Side-chain swaps in a nanobody against bovine GADD45 beta

The target is growth arrest and DNA damage-inducible protein GADD45 beta from Bos taurus: MTLEELVACDNAAQKMQTVSAAVEELLVAAQLQDRLTVGVYESAKLMNVDPDSVVLCLLAIDEEEEDDIALQIHFTLIQSFCCENDIDIVRVSGMQRLAQLLGEPAETQGTTEARDLHCLLVTNPHTDTWKSHGLVEVASYCEESRGNNQWVPYISLQER

The starting nanobody, numbered sequentially along its chain: QVQLVESGGGLVQAGGSLRLSCAASGFTSGAIAMGWYRQAPGKEREFVAAIIRIRGSTYYADSVKGRFTISRDNAKNTVYLQMNSLKPEDTAVYYCAVYGYSESSSGRYRWYWGQGTQVTVSS

Here is the predicted structure of the unmutated complex.
Amino acid sequence: MTLEELVACDNAAQKMQTVSAAVEELLVAAQLQDRLTVGVYESAKLMNVDPDSVVLCLLAIDEEEEDDIALQIHFTLIQSFCCENDIDIVRVSGMQRLAQLLGEPAETQGTTEARDLHCLLVTNPHTDTWKSHGLVEVASYCEESRGNNQWVPYISLQER
Amino acid sequence: QVQLVESGGGLVQAGGSLRLSCAASGFTSGAIAMGWYRQAPGKEREFVAAIIRIRGSTYYADSVKGRFTISRDNAKNTVYLQMNSLKPEDTAVYYCAVYGYSESSSGRYRWYWGQGTQVTVSS
Repeated sequence: MTLEELVACDNAAQKMQTVSAAVEELLVAAQLQDRLTVGVYESAKLMNVDPDSVVLCLLAIDEEEEDDIALQIHFTLIQSFCCENDIDIVRVSGMQRLAQLLGEPAETQGTTEARDLHCLLVTNPHTDTWKSHGLVEVASYCEESRGNNQWVPYISLQER
Repeated sequence: QVQLVESGGGLVQAGGSLRLSCAASGFTSGAIAMGWYRQAPGKEREFVAAIIRIRGSTYYADSVKGRFTISRDNAKNTVYLQMNSLKPEDTAVYYCAVYGYSESSSGRYRWYWGQGTQVTVSS
């Protein structure tokens, strides 16, 4: 392994840590300001009604769920829609961390039903100039990834 | 065991300044987000400003950008809102809001709210 390969591996790990923190900050900020739509069904409805309000789409799935054919079909349709509408889209892992950040129950008990976290939309429903600091970094990551032919880049939200 | 202690509200003339503070305690790993919401009579509670611990990023409602500044003191787990160039439209009860994790939160982040402090801006 060359020195250049070692530096490249370290830079990739640092970039992942940076973009993961940006996603976490972005999701908290969006939720605080009512700019987060949660759920595959809810997201599809918003994309059909007001796609211009959508600034980022997150498709969340862990390895255990990757052979769920119905979910993969939904993901394929959502990805196609995002590409046609120039919506930045990322694939995210770390469903337990995601649930923790968004305030979902650690286990399902009582009458409260957990939200479907497989698709999240960050929205700007007004013509304001809102931008999360994290959104800028995630958008930059998406642009860099497209330059490397990775149109749906991957982000890991693993606990640190 | 979570406690939010607010201070700094009051009566001020338009164009004046106030500084709100909110000291938070009882969080296991500290607050992930701290901020302020406000509610005027007959209106819904609205977002004012927040600071996110993860990266120290700050966020403001469009109506307060350039006039209000949020900051935090991590050692005291305290958030401040410096309100300058106050307008009569800023009259409201201001609520400290904390999104955090405590032993009693059952493994999830939760919202905690202060009692509110009145800010009145006379014309």

All structures and binding changes here are computed, and none has been checked by measurement.

1. The candidate is Y59F, in CDR2. The binder's Tyr59 hydrogen-bonds to the target's Glu25, Ser132 and His133 backbone, and rests against Ala29. The sequence containing Y59F is predicted to bind more loosely, so Tyr59 stays. No reliable pose emerges, but phenylalanine lacks only the hydroxyl, which suggests that this group's hydrogen bonds matter.

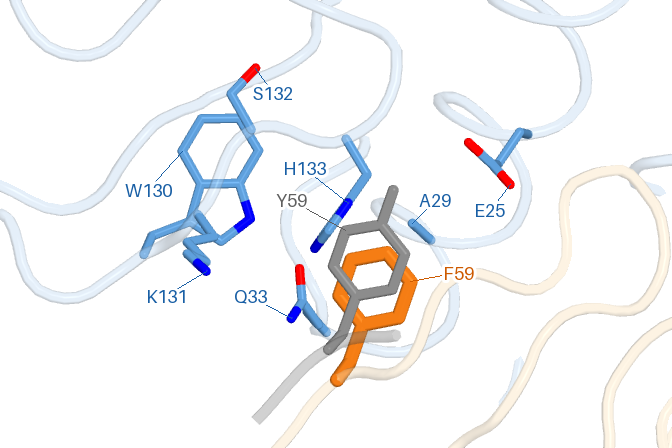
Y59F near target Glu25, Ala29, Ser132 and His133, with the old side chain gray, the new one orange and target residues blue. Throughout, dashed lines are the polar contacts of just the one model drawn; the description keeps to bonds found in a majority of the models.

2. G30D changes a CDR1 glycine that has no lasting contact with the target. For G30D, predicted binding is about steady, and the swap is not kept. Asp30 makes no consistent contact either, which probably explains the tolerance. Elsewhere, the binder's Tyr101 gains a hydrogen bond and packing with target Gln100, to no evident benefit.

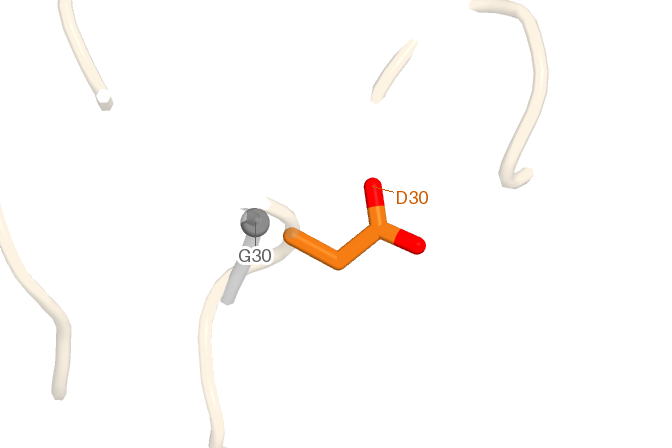
G30D, with no target residue close enough to be drawn.

3. R53E/G107R pairs two swaps. The binder's Arg53, in CDR2, has no regular target contact, while Gly107, in CDR3, only grazes target Gln100. Once both are made, the modelled interaction is strengthened, and this becomes the working design. Glu53 remains out of contact. Arg107 hydrogen-bonds through its backbone to Gln100 and also bonds to the backbone of target Arg160. Salt bridges appear from binder Arg55 to target Glu25 and from binder Arg108 to target Glu104. These additions may account for the gain, but neither swap can be credited alone.

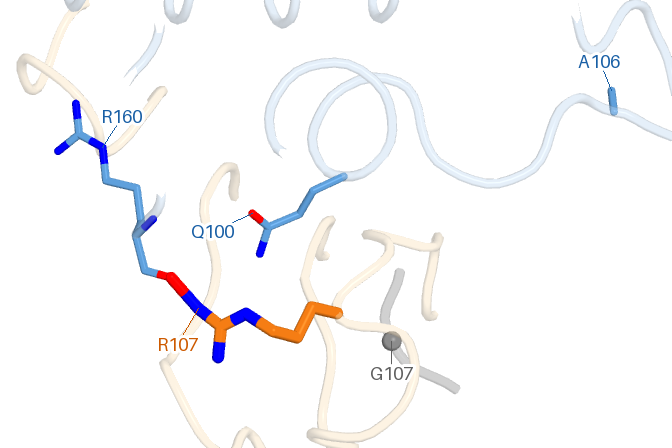
G107R with target Gln100, Ala106 and Arg160.

4. Y99N replaces a CDR3 tyrosine that hydrogen-bonds to target Gln31 and to the backbone of Leu101, Leu102 and Gly103, while packing against Leu101. In simulations of the complex, the Y99N variant is predicted to bind less favorably than the working design and is dropped. Its pose is too uncertain to read. Asparagine can form hydrogen bonds, but it is probably too short for these partners, and it has no ring to lay against the leucine.

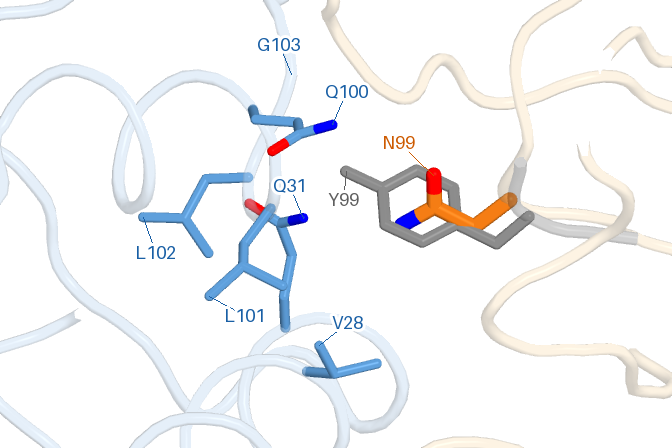
Y99N with target Gln31, Leu101, Leu102 and Gly103.

5. R55V alters CDR2, where the binder's Arg55 lies against target Ala21 and Ala22 and forms salt bridges with Glu25 and Glu137. The sequence containing R55V is predicted to bind far more loosely, so Arg55 remains. The model settles on no dependable pose. Valine gives up both length and charge, and this candidate cannot tell us which loss counts.

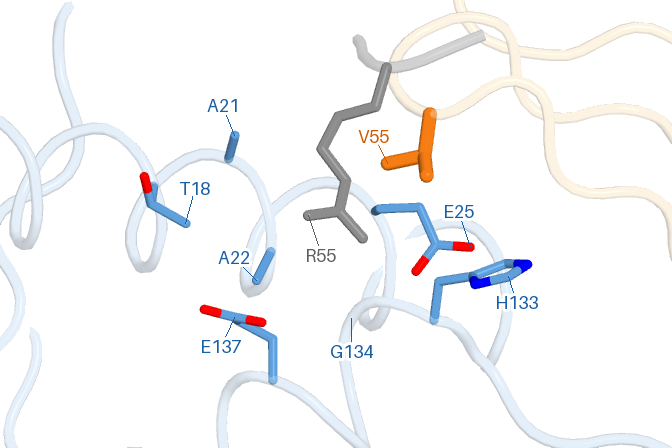
R55V with target Ala21, Ala22, Glu25 and Glu137.

6. R108I removes a CDR3 arginine that forms a salt bridge with target Glu104. For R108I, computed binding is higher, and the swap joins the working design. Ile108 packs against Gly103 and Glu104 in a target loop, while the binder's Tyr59 loses its hydrogen bond to target Ser132. The salt bridge is evidently dispensable. Exposed ion pairs often contribute little because water competes for them, and this loop may simply suit a shorter, uncharged neighbor.

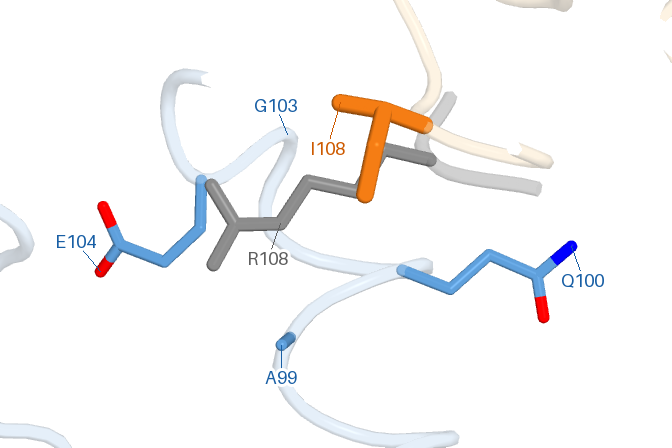
R108I with target Gln100, Gly103 and Glu104.

7. R107N changes the binder's Arg107, which now packs against target Gln100, hydrogen-bonds to it through the backbone, and sits near the like-charged target Arg160. Once R107N is made, the predicted interaction is undermined, so Arg107 is retained. Asn107 keeps the backbone bond but loses the packing. Removing the charge repulsion apparently does not make up for having a smaller side chain here.

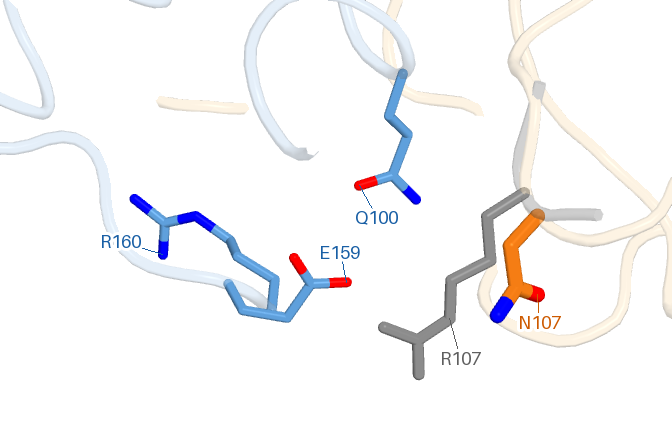
R107N with target Gln100, Glu159 and Arg160.

8. R55T returns to the binder's Arg55, which lies along target Ala21, Ala22 and Glu25 and pairs with the charges of Glu25 and Glu137. In simulations, the R55T variant is predicted to bind much less favorably than the working design and is discarded. No trustworthy pose comes out. Threonine is about the size of valine, so adding a hydroxyl does not seem to rescue a short, branched side chain.

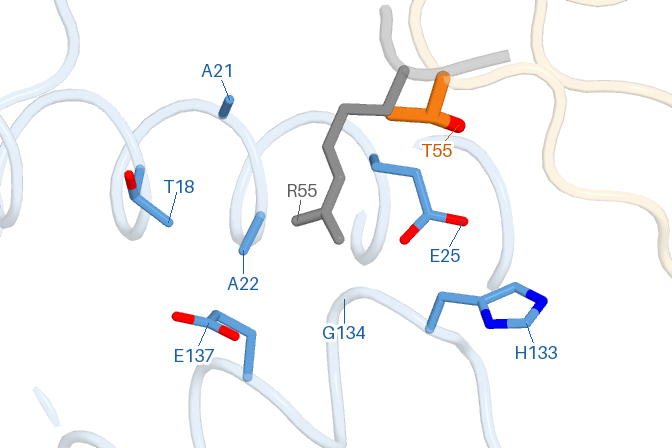
R55T with target Ala21, Ala22, Glu25 and Glu137.

9. R55Y replaces the same arginine, with its packing on target Ala21, Ala22 and Glu25 and its two salt bridges. The sequence containing R55Y is predicted to bind more tightly and becomes the working design. Tyr55 covers those three residues, reaches target His133, and hydrogen-bonds to the Ala22 backbone. The binder's Ile32, Ala50 and Ile108 gain packing on target Val28, Leu32 and Gln100, respectively, while binder Tyr99 and Arg107 lose their bonds to target Gln31 and Gln100. Taken with valine and threonine, this suggests that position 55 needs reach and packing surface more than positive charge.

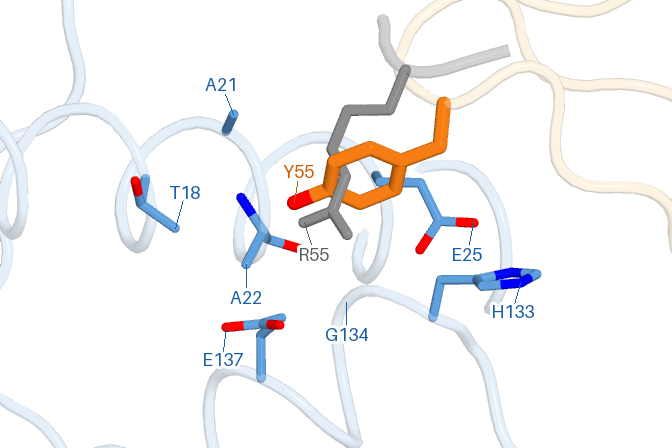
R55Y with target Ala21, Ala22, Glu25 and His133.

10. W111F changes a CDR3 tryptophan that rests on target Leu32. For W111F, predicted binding is higher, and the swap is carried forward. Phe111 rests on the same leucine. The binder's Tyr99 recovers its hydrogen bond to target Gln31, and the backbone of binder Ser106 bonds to target Gln100, although binder Ala50 and Ile108 lose the packing they had just gained. The smaller ring may let CDR3 settle better while preserving the hydrophobic contact.

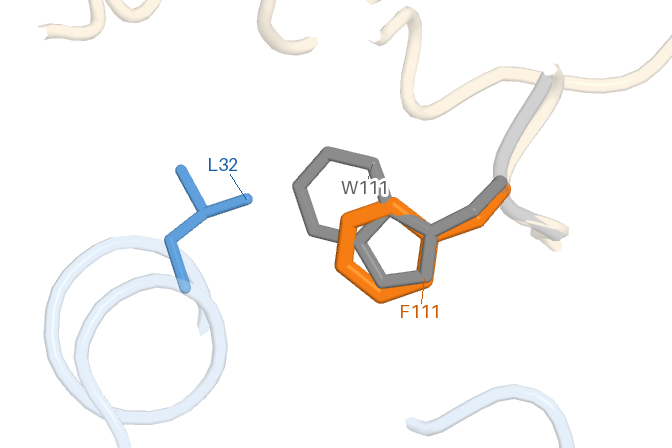
W111F with target Leu32.

11. I52A trims a CDR2 isoleucine that sits against Val28, Ala29 and Leu32, a nonpolar patch on a target helix. Once I52A is made, the modelled interaction is severely undermined, so Ile52 stays. Ala52 holds no steady contact. The binder's Tyr55 picks up packing on target Ala21, but binder Tyr59 loses its bond to the target His133 backbone, and the bond from binder Ser106 to target Gln100 goes too. A methyl group is probably too small to cover this patch.

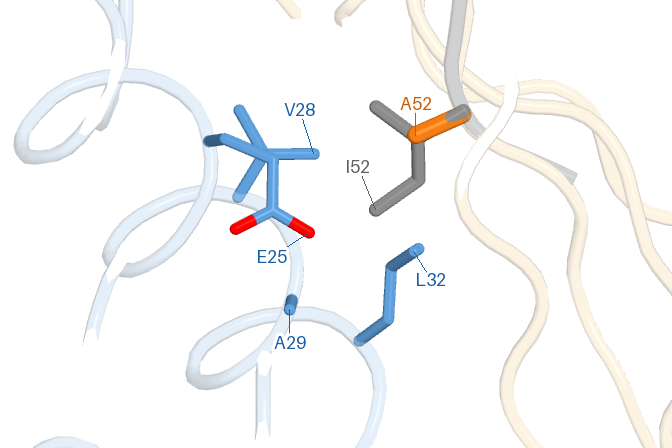
I52A with target Val28, Ala29 and Leu32.

12. I108N replaces the binder's Ile108, now packed against target Gly103, Glu104 and Pro105. In simulations, the I108N variant is predicted to bind about as favorably as the working design, which keeps Ile108. Asn108 only brushes target Ala99 and Gln100, and binder Ser106 loses its backbone bond to Gln100. Since the loop packing can go at little cost, the earlier gain from R108I may owe more to removing arginine than to adding a hydrophobic group.

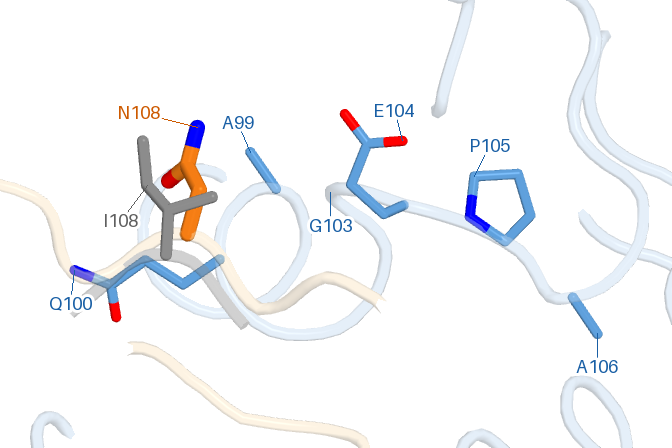
I108N with target Gln100, Gly103, Glu104 and Pro105.

13. I54N/F111D changes two nonpolar binder residues. Ile54 lies against target Glu24 and Glu25, and Phe111 against target Leu32. The sequence containing both swaps is predicted to bind far more loosely, and neither is kept. Asn54 and Asp111 make no sustained contact, and binder Ser106 again loses its bond to target Gln100. Lost packing is a likely cause, and a carboxylate is a poor partner for leucine, but the damage cannot be divided between the swaps.

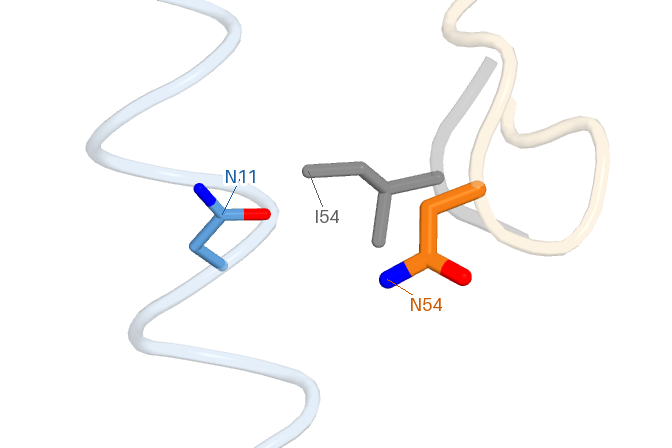
I54N with target Asn11, showing the old binder laid onto the new pose.

14. R107H changes the binder's Arg107, which by now only skims target Gln100 and Arg160. For R107H, computed binding is essentially steady, and Arg107 stays. His107 lightly touches target Gln100 and Glu159, and the bond from binder Ser106 to Gln100 is lost. These faint contacts do not explain why histidine is tolerated where asparagine was not, though the working design has changed in between.

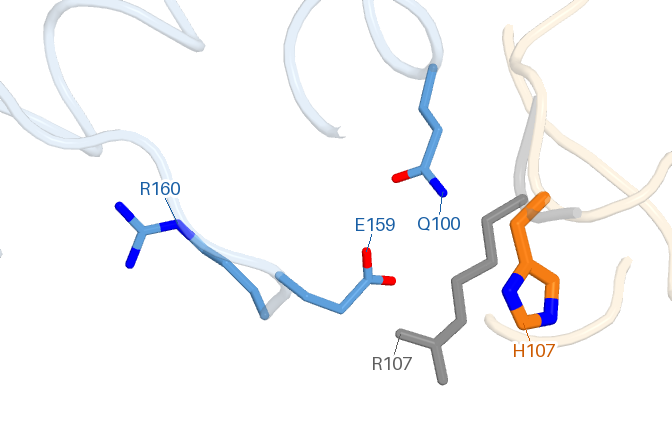
R107H with target Gln100, Glu159 and Arg160.

15. A33K replaces a CDR1 alanine that sits just within reach of target Val28 and Leu32. Once A33K is made, the predicted interaction is greatly undermined, and the swap is rejected. There is no convincing pose to inspect. A long, charged lysine would plausibly crowd this nonpolar patch and pay a price for shedding water.

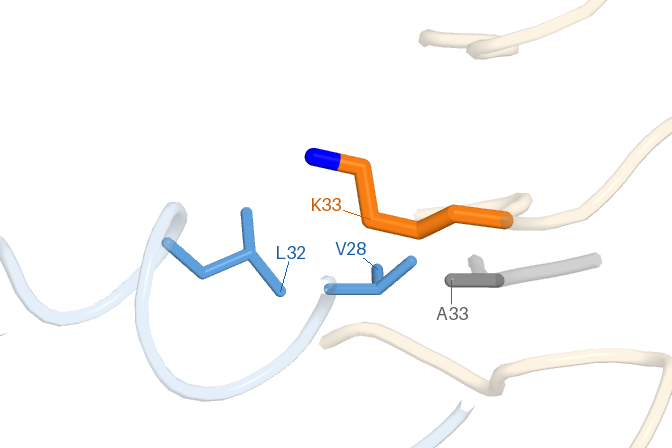
A33K with target Val28 and Leu32.

The best design is the working design from candidate 10. It carries R53E/R55Y/G107R/R108I/W111F, has a confidently modelled interface, and is predicted to bind far better than the starting nanobody.

Final sequence: QVQLVESGGGLVQAGGSLRLSCAASGFTSGAIAMGWYRQAPGKEREFVAAIIEIYGSTYYADSVKGRFTISRDNAKNTVYLQMNSLKPEDTAVYYCAVYGYSESSSRIYRFYWGQGTQVTVSS

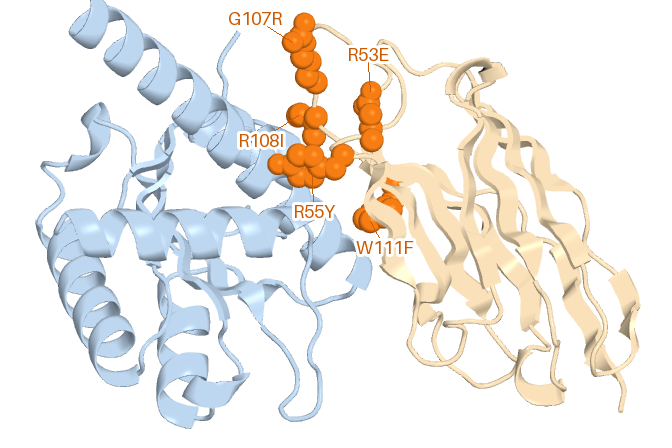
The whole final complex, with the target pale blue, the binder pale orange and the side chains that differ from the start as orange spheres.

Against this target, the predictions favor hydrophobic cover over Val28, Ala29 and Leu32. Binder position 52 needs the bulk of something like isoleucine, and phenylalanine does better than tryptophan at 111. Binder Ile32 and Phe47 also pack here, and Tyr37 bonds to the target Leu32 backbone, though none of the three was varied.

Around that patch, the predictions favor tyrosines that both pack and hydrogen-bond: binder Tyr55 at target Ala22 and His133, Tyr59 at target Glu25 and the His133 backbone, and Tyr99 at target Gln31, Leu101 and Gly103. The salt bridges from binder positions 55 and 108 are replaceable, and 108 accepts either isoleucine or asparagine.

The changes the predictions advise against are short side chains at binder positions 52, 55 and 99, loss of the hydroxyl at 59, lysine at 33, asparagine at 107, and the combination of Asn54 with Asp111.